# Minibinder substitutions against a 3-keto-disaccharide hydrolase domain protein

The target is a 3-keto-disaccharide hydrolase domain-containing protein from the PVC group.

Target sequence: MQTPFKSFQKQAFLIVLGCWLMAPLGNAPCRAAEPNEAGKSGTTPVDTWLAKRGALILDDHGSLQRGGKTIARFPGAVKARASAGLWTRSKDQNAWRSTWKPGMGHTPVASYQGIDVNDLIIEVTFRYGEMTEPWHHQCFRIAVDNRPEVTGHVVSAWANPNNDFIEQGFLLQHIRKQKDKTIIEDLLLDQQSLQVQAHQWYTAVLEVVNDEALFRMGPHVAYAKAAQIGMPKNLVSLTLGTTWHEIKRVRIWKATANPSWPSRKDKSLESRKEFTPHIHDYNRDNVSPR

Starting binder: GNYEFDYFYRGDGRDAYFLFRFDFFPLDFEDADYYLFDFMDDYFPDEDVEWDFYPHIFNDGGYDYLFIHFIADFDDDFRDRFLDYLRDVLRRY

The predicted pose of the binder on its target:
Amino acid sequence: MQTPFKSFQKQAFLIVLGCWLMAPLGNAPCRAAEPNEAGKSGTTPVDTWLAKRGALILDDHGSLQRGGKTIARFPGAVKARASAGLWTRSKDQNAWRSTWKPGMGHTPVASYQGIDVNDLIIEVTFRYGEMTEPWHHQCFRIAVDNRPEVTGHVVSAWANPNNDFIEQGFLLQHIRKQKDKTIIEDLLLDQQSLQVQAHQWYTAVLEVVNDEALFRMGPHVAYAKAAQIGMPKNLVSLTLGTTWHEIKRVRIWKATANPSWPSRKDKSLESRKEFTPHIHDYNRDNVSPR
Amino acid sequence: GNYEFDYFYRGDGRDAYFLFRFDFFPLDFEDADYYLFDFMDDYFPDEDVEWDFYPHIFNDGGYDYLFIHFIADFDDDFRDRFLDYLRDVLRRY
């Protein structure tokens, strides 16, 4: 040990106090909105192409909280938590708003455990906030994981309008790491252009069936077929950027293959720029897609 | 495995703070969040009991740090039960 134990304890106390003053002040318990006020979201699910909707696993009308009820519990042992960021009720939008500031650790994350199906449809209604500070960025990701068995993301679907360490765009990725965080596999499966407006509500839909994934939001389409997509899954998470974002609704269904998909695939994907899945190279792949 | 640590603990009412220092911490944020949730859900199984936690992983001075702020109605066993849990998790790596 480089530092004497008493010196470490003094340093630890000062760090704990500083983090407490920064983090706890920003994480005061949210006052819960009246239950009936969240019900005005649109109800018709977006049409799906790759999959057919089976049983509804989750319908979350903005139960994501931090500092209130610690777990939102759903039928079938599904549980939700706001894993990172500050989450507050946006009463006028019937939505939950995430925020973040320097010193808060990981950017905002919402997690749904107990989603123990390999084939699923995930639909999220959300919006990006505007960027008003130098550290702000807009970001939206749906990740489907198998934790703790696999470190990484079986399917990661990004709608990232700003440059960060993952390229700007509408994209699909698979990443797998050893337990020491060494990357075993890092595949960029698709990367398409993306245009968004702050304050605009979007509905993003990720469909995963067998070894295929299809990600759509408005006119944007990303698609991939790869054996890695078929790996086991048990957890869905949403990752948001460092400016404010709002989530209005998250729905998840079990999925089956759409028998019409093979015949409709070429037409459905015609607006996509052709892309060949490859090992992610952050130097080459950090160029914004157009 | 060989993921030894020093730690600091402070409890004050419904707030408990840990700061861990490692030569190398093997978990990413999502694994840490998973294990912390697993621990808290098991430790406080009553759905009417409120709790939360805020992990932060950072590097400083060549060490990896895990800071955790827990919020709950803690009993006297909480600190030692969490330390045992963390040691058990780390043995898997």
């Amino acid at each position: 040990m480089q530092t004497p134990f008493k010196s470490f304890q003094k340093q630890a106390f000062l760090i704990v106090l500083g983090c407490w003053l920064m983090a706890p002040l920003g994480n005061a318990p949210c006052r819960a909105a009246e239950p009936n006020e969240a019900g005005k979201s649109g109800t018709t699910p977006v049409d799906t192409w790759l999959a057919k909707r089976g049983a509804l696993i989750l319908d979350d009308h903005g139960s994501l909280q931090r500092g209130g009820k610690t777990i939102a519990r759903f039928p079938g042992a599904v549980k939700a938590r706001a894993s990172a960021g500050l989450w507050t009720r946006s009463k006028d939008q019937n939505a939950w708003r995430s925020t973040w500031k320097p010193g808060m650790g990981h950017t905002p994350v919402a997690s749904y455990q107990g989603i123990d199906v390999n084939d699923l449809i995930i639909e999220v209604t959300f919006r990006y906030g505007e960027m008003t500070e130098p550290w702000h960025h807009q970001c939206f990701r749906i990740a489907v994981d198998n934790r703790p068995e696999v470190t990484g993301h079986v399917v990661s679907a990004w709608a990232n309008p700003n440059n960060d360490f993952i390229e700007q765009g509408f994209l699909l990725q698979h990443i797998r790491k050893q337990k020491d965080k060494t990357i075993i596999e890092d595949l960029l499966l698709d990367q398409q252009s993306l245009q968004v407006q702050a304050h605009q509500w979007y509905t993003a839909v990720l469909e995963v069936v067998n070894d295929e994934a299809l990600f759509r939001m408005g006119p944007h389409v990303a698609y991939a077929k790869a054996a890695q997509i078929g790996m086991p899954k048990n957890l869905v998470s949403l990752t948001l950027g460092t400016t404010w974002h709002e989530i209005k609704r998250v729905r998840i269904w079990k999925a089956t293959a759409n028998p019409s998909w093979p015949s409709r695939k070429d037409k459905s994907l015609e607006s996509r720029k052709e892309f060949t899945p490859h090992i992610h190279d952050y130097n080459r792949d950090n160029v914004s897609p157009r | 495995g060989n993921y030894e640590f020093d730690y600091f603990y402070r409890g004050d009412g419904r707030d408990a703070y840990f700061l861990f220092r490692f030569d190398f911490f093997p978990l990413d944020f999502e694994d840490a969040d998973y294990y912390l949730f697993d621990f808290m859900d098991d430790y406080f199984p009553d759905e009417d009991v409120e709790w939360d936690f805020y992990p932060h992983i950072f590097n400083d001075g060549g060490y990896d740090y895990l800071f955790i702020h827990f919020i709950a109605d803690f009993d006297d066993d909480f600190r030692d039960r969490f330390l045992d849990y963390l040691r058990d998790v780390l043995r898997r790596y």

Every structure and effect described here comes from computational prediction, not measurement.

## The first helix and its neighbours

Changing binder aspartate 31 to glutamate, in the first helix, is predicted to weaken binding relative to the starting design, our template. The longer side chain keeps the hydrogen bond to target Thr151 but loses the salt bridge to Arg147. Binder Asp28 also leaves that arginine, suggesting that side-chain length matters in this charged cluster.

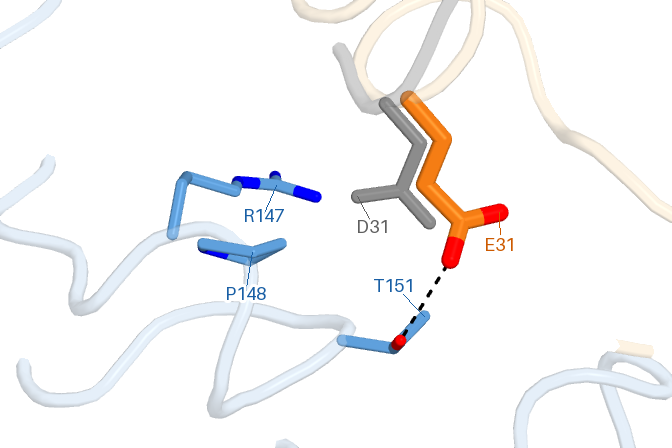
Aspartate 31 to glutamate near target Arg147 and Thr151, with the old side chain gray, the new orange and target residues blue. In every panel, a dashed line is a polar contact in that particular model; the text goes by what most predictions agree on, which may be fewer bonds.

The next mutant takes aspartate 6 to tryptophan, phenylalanine 29 to glutamine, aspartate 41 to lysine and glutamate 50 to histidine. It is expected to be a far weaker binder, and cannot be placed reliably. In the template, Phe29 lies against target Ser83, Ala84 and His106, while Asp41 pairs with target Arg73 and Lys79. Lysine could repel that pair, though no substitution is isolated.

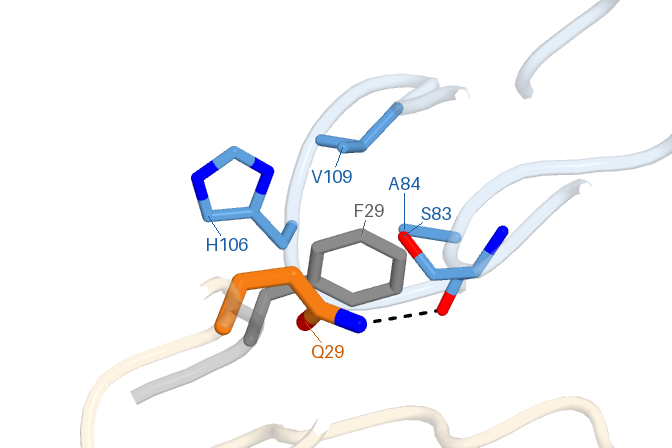
Phenylalanine 29 to glutamine near target Ser83, Ala84 and His106.

With phenylalanine 29 to leucine, tyrosine 34 to glutamine, phenylalanine 53 to histidine and proline 55 to arginine, the modelled interaction gets much weaker. No dependable complex emerges. Besides Phe29, the template rests Tyr34 on target Arg147 and Pro148, and third-strand Phe53 on target Arg81, so the combined loss of packing may be responsible.

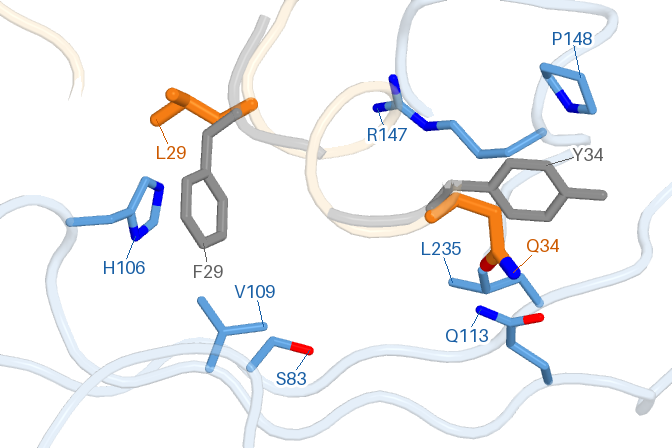
Phenylalanine 29 to leucine and tyrosine 34 to glutamine, overlaid on the template's pose near target His106, Arg147 and Pro148.

Combining glutamate 30 to leucine, tyrosine 34 to phenylalanine, phenylalanine 53 to glutamine and proline 55 to arginine is predicted to be strongly deleterious. The binder's placement is again uncertain. Leucine cannot reproduce Glu30's salt bridge to target Arg141, but the third-strand changes are equally plausible causes.

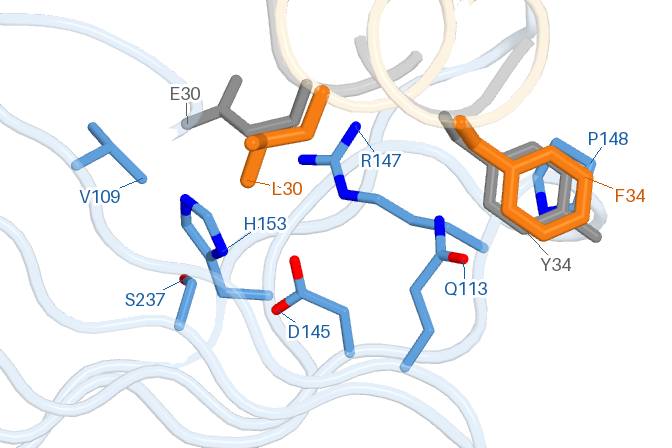
Glutamate 30 to leucine and tyrosine 34 to phenylalanine near target Arg147, Pro148 and His153.

## The sheet and the loop before the helix

A mutant with phenylalanine 8 to isoleucine, tyrosine 17 to tryptophan, phenylalanine 29 to glutamine and phenylalanine 67 to methionine is predicted to bind more weakly. Binder positions 8, 17 and 67, all in the sheet, lose touch with Val16 on the target's N-terminal helix. Gln29 retains only target His106. Thinner packing at either site could account for the decline.

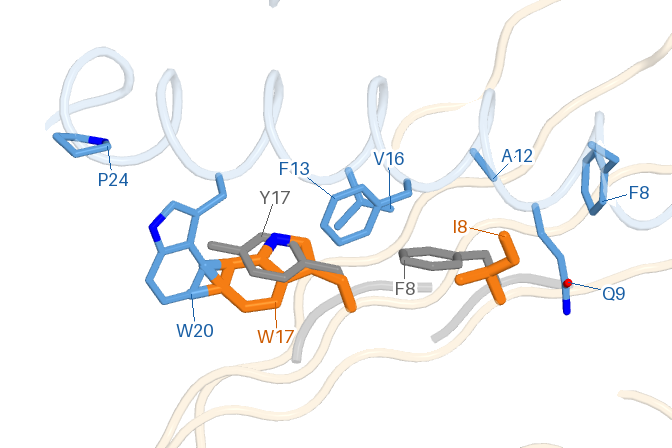
Phenylalanine 8 to isoleucine and tyrosine 17 to tryptophan near target Ala12, Val16 and Trp20.

Aspartate 28 to alanine, on its own, is expected to reduce affinity sharply, and leaves the binding mode unresolved. This loop residue forms a salt bridge with target Arg147, which alanine cannot. Aspartates just before a helix often stabilize its start, so the cost may also involve the binder's shape.

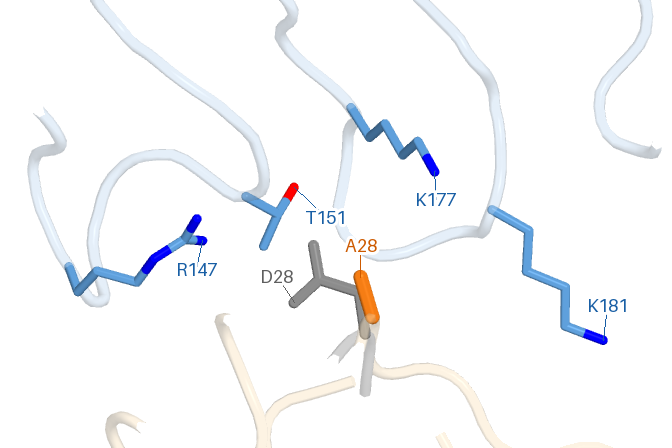
Aspartate 28 to alanine near target Arg147 and Lys177.

## Along the helix face

Aspartate 38 to asparagine is predicted to be beneficial, and this mutant becomes the template. The aspartate has no persistent partner, whereas the amide hydrogen-bonds to target Lys79. Binder Phe37 also gains target Ala80, and binder Glu50 pairs with target Lys69. Removing one charge from a very acidic helix may let it settle better.

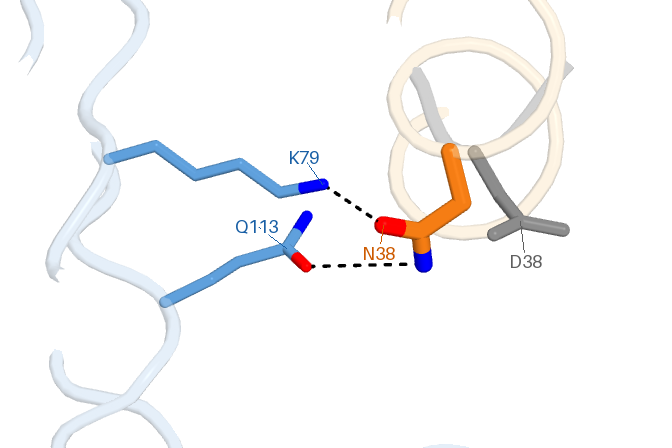
Aspartate 38 to asparagine near target Lys79 and Gln113.

The modelled interaction gets weaker with tyrosine 7 to phenylalanine, leucine 19 to alanine, tyrosine 34 to phenylalanine and tyrosine 63 to histidine. Phe34 preserves the packing on target Gln113, Arg147 and Pro148, and binder positions 7 and 63 hardly engage. The clearest loss is on the second strand, where Ala19 keeps target Ala12 but no longer reaches target Phe8 or Ile15.

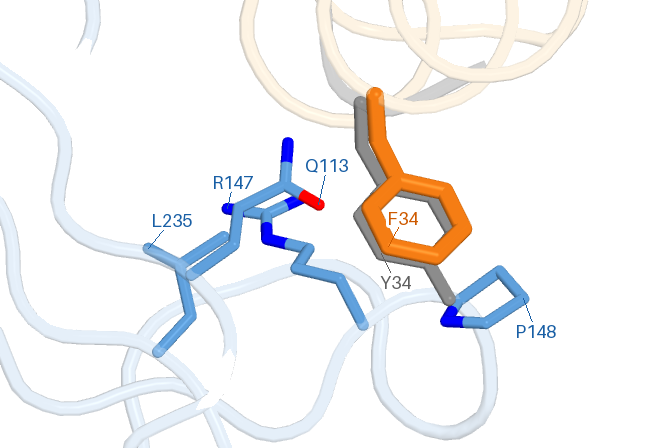
Tyrosine 34 to phenylalanine near target Gln113, Arg147 and Pro148.

Phenylalanine 37 to tyrosine gives a mutant expected to be a weaker binder. The ring still meets target Ile71, Lys79, Arg81 and Gln113, but loses Ala80, and binder Asn38 lets go of Lys79. The added hydroxyl probably fits poorly and nudges the helix.

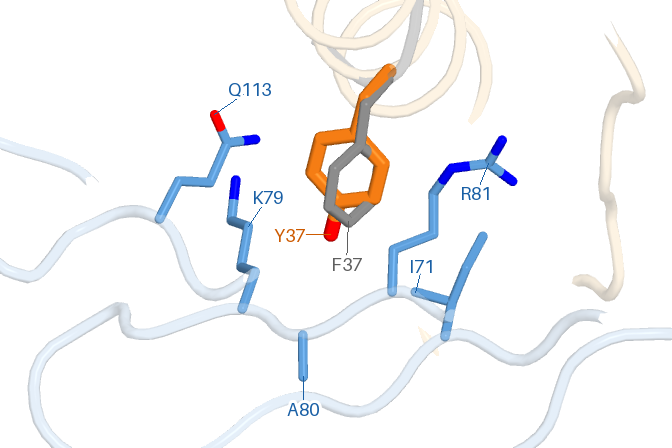
Phenylalanine 37 to tyrosine among target Ile71, Lys79, Ala80 and Arg81.

Together, arginine 10 to phenylalanine, glutamate 30 to tyrosine, phenylalanine 37 to glutamine and glutamate 47 to aspartate are predicted to be neutral, so the template stays. Tyr30 trades a salt bridge for hydrogen bonds to target Arg141 and Thr239, and packs among His106, Val109, Arg147, His153 and Ser237. Phe10 reaches target Val16 and Trp20. However, Gln37 holds only target Gln113, and Asp47 leaves target Arg73. Gains and losses may cancel.

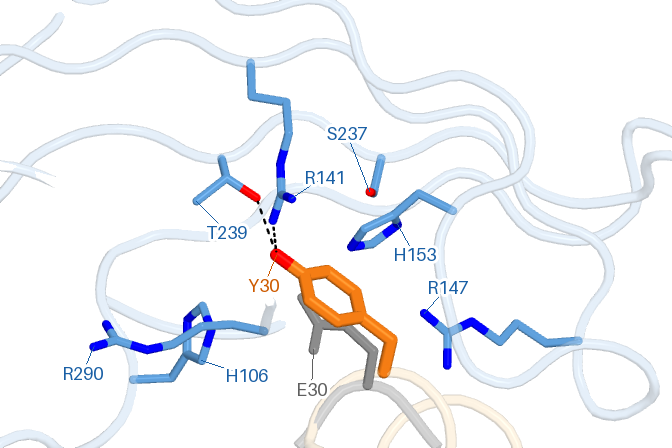
Glutamate 30 to tyrosine among target His106, Arg141, His153 and Thr239.

Predicted affinity is essentially unchanged by tyrosine 17 to phenylalanine, aspartate 31 to glutamate, tyrosine 35 to phenylalanine and histidine 56 to tyrosine, and none is kept. Both phenylalanines preserve their packing, although Phe17 cannot hydrogen-bond to target Trp20. Tyr56 adds target Met104 beside Gly105, perhaps offsetting Glu31. Binder Asp28 loses its salt bridge here too, so that bond alone seems insufficient to explain the alanine result.

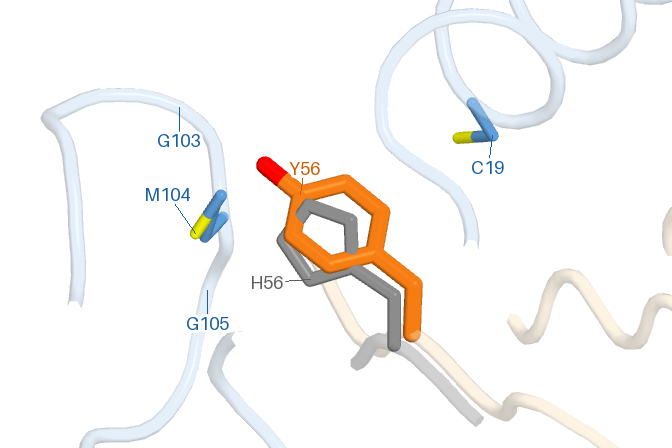
Histidine 56 to tyrosine near target Met104 and Gly105.

The mutant carrying arginine 10 to phenylalanine, phenylalanine 29 to tyrosine, asparagine 38 to glycine and isoleucine 71 to leucine is predicted to bind more weakly. Tyr29 adds hydrogen bonding to target Ser83, Phe10 touches target Val16, and Leu71 stays outside the interface. Gly38 gives up the bond to target Lys79 and may loosen the helix, since glycine favors flexibility.

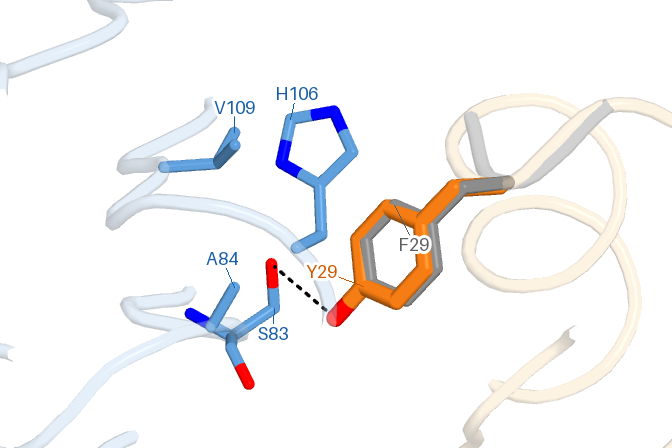
Phenylalanine 29 to tyrosine near target Ser83, Ala84 and His106.

Phenylalanine 24 to valine, phenylalanine 29 to tyrosine, tyrosine 34 to tryptophan and phenylalanine 37 to leucine are jointly expected to reduce affinity. Tyr29 and Trp34 gain hydrogen bonds to the target's Ala84 backbone and Gln113, respectively. But Val24, in a loop, loses target Asp180 and Lys181, and Leu37 loses target Lys79 and Ala80. The new bonds apparently do not repay the lost packing.

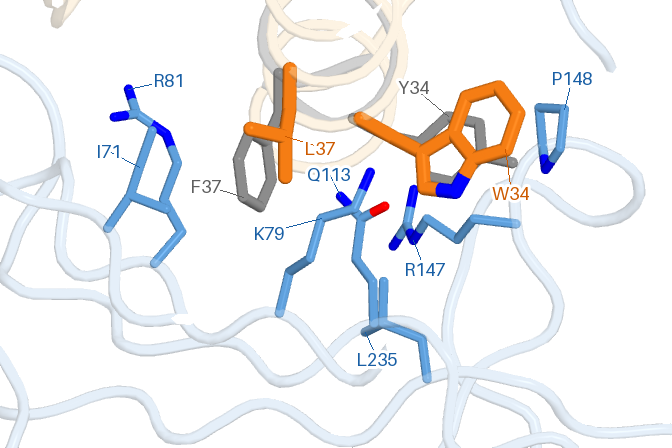
Phenylalanine 37 to leucine and tyrosine 34 to tryptophan near target Lys79, Arg81, Gln113 and Arg147.

## Both faces of the interface

With phenylalanine 8 to aspartate, arginine 10 to phenylalanine, glutamate 30 to tyrosine and aspartate 60 to tyrosine, the modelled interaction gets stronger, making this the template. Tyr30 fills the same pocket as before, bonding to target Arg141 and Thr239, now with binder Phe37 intact. Tyr60 swaps a hydrogen bond to target Gln11 for packing on Ile15. Asp8 moves from target Ala12 and Val16 to Phe5, while Phe10 only grazes the target. Tyr30 is the likeliest contributor, but is never tested alone.

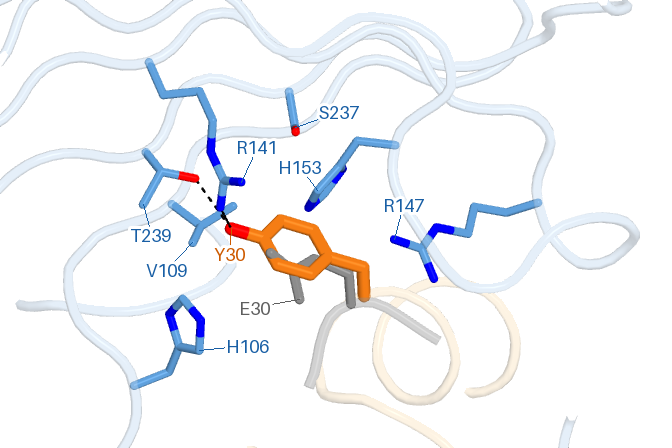
Glutamate 30 to tyrosine among target Val109, Arg141, His153 and Thr239.

Aspartate 8 to glutamate, leucine 19 to threonine, arginine 21 to alanine and glutamate 47 to glutamine leave predicted binding about the same, and are not retained. Glu8 meets target Gln9, Thr19 and Ala21 shift from target Phe8 to Phe5, and Gln47 still rests on target Arg73. The target's N-terminal segment seems to accept several arrangements.

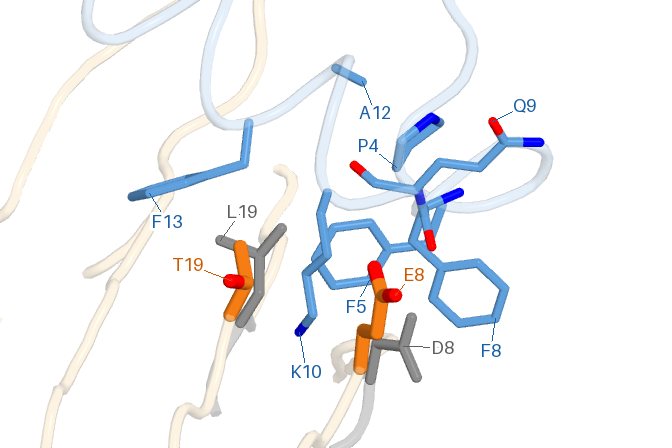
Aspartate 8 to glutamate and leucine 19 to threonine near target Phe5, Phe8 and Gln9.

## The interface as a whole

The best design carries Asp8, Phe10, Tyr30, Asn38 and Tyr60, and is predicted to bind far more tightly than the start, with a confidently modelled interface.

Final binder: GNYEFDYDYFGDGRDAYFLFRFDFFPLDFYDADYYLFNFMDDYFPDEDVEWDFYPHIFNYGGYDYLFIHFIADFDDDFRDRFLDYLRDVLRRY

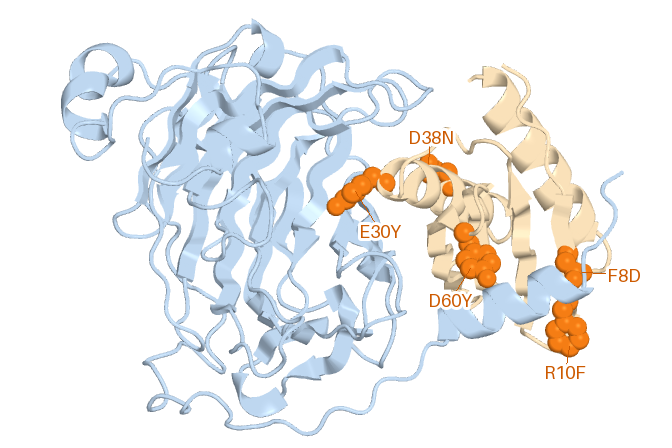
The final complex, with the target pale blue, the binder pale orange and the substituted side chains as orange spheres.

The predictions favor a binder helix that sets aromatic rings against the target's strands: phenylalanine at 29 by target His106, probably tyrosine at 30 by Arg141 and Thr239, a ring at 34 by Pro148, and phenylalanine at 37 by Ile71 and Ala80. They also favor aspartates at 28 and 31 facing target Arg147, and asparagine at 38 facing Lys79. Binder Asp33, Asp41 and Asp52 complement target Arg81, Arg73 and Lys79 in the final model, though none is tested singly. Sheet contacts with the target's N-terminal helix appear more adaptable.

The clearest changes to avoid are alanine at 28, glutamate alone at 31 and tyrosine at 37. Replacing Phe29 or Phe53, or shrinking Phe24, also accompanies weaker predicted binding, but only in combinations.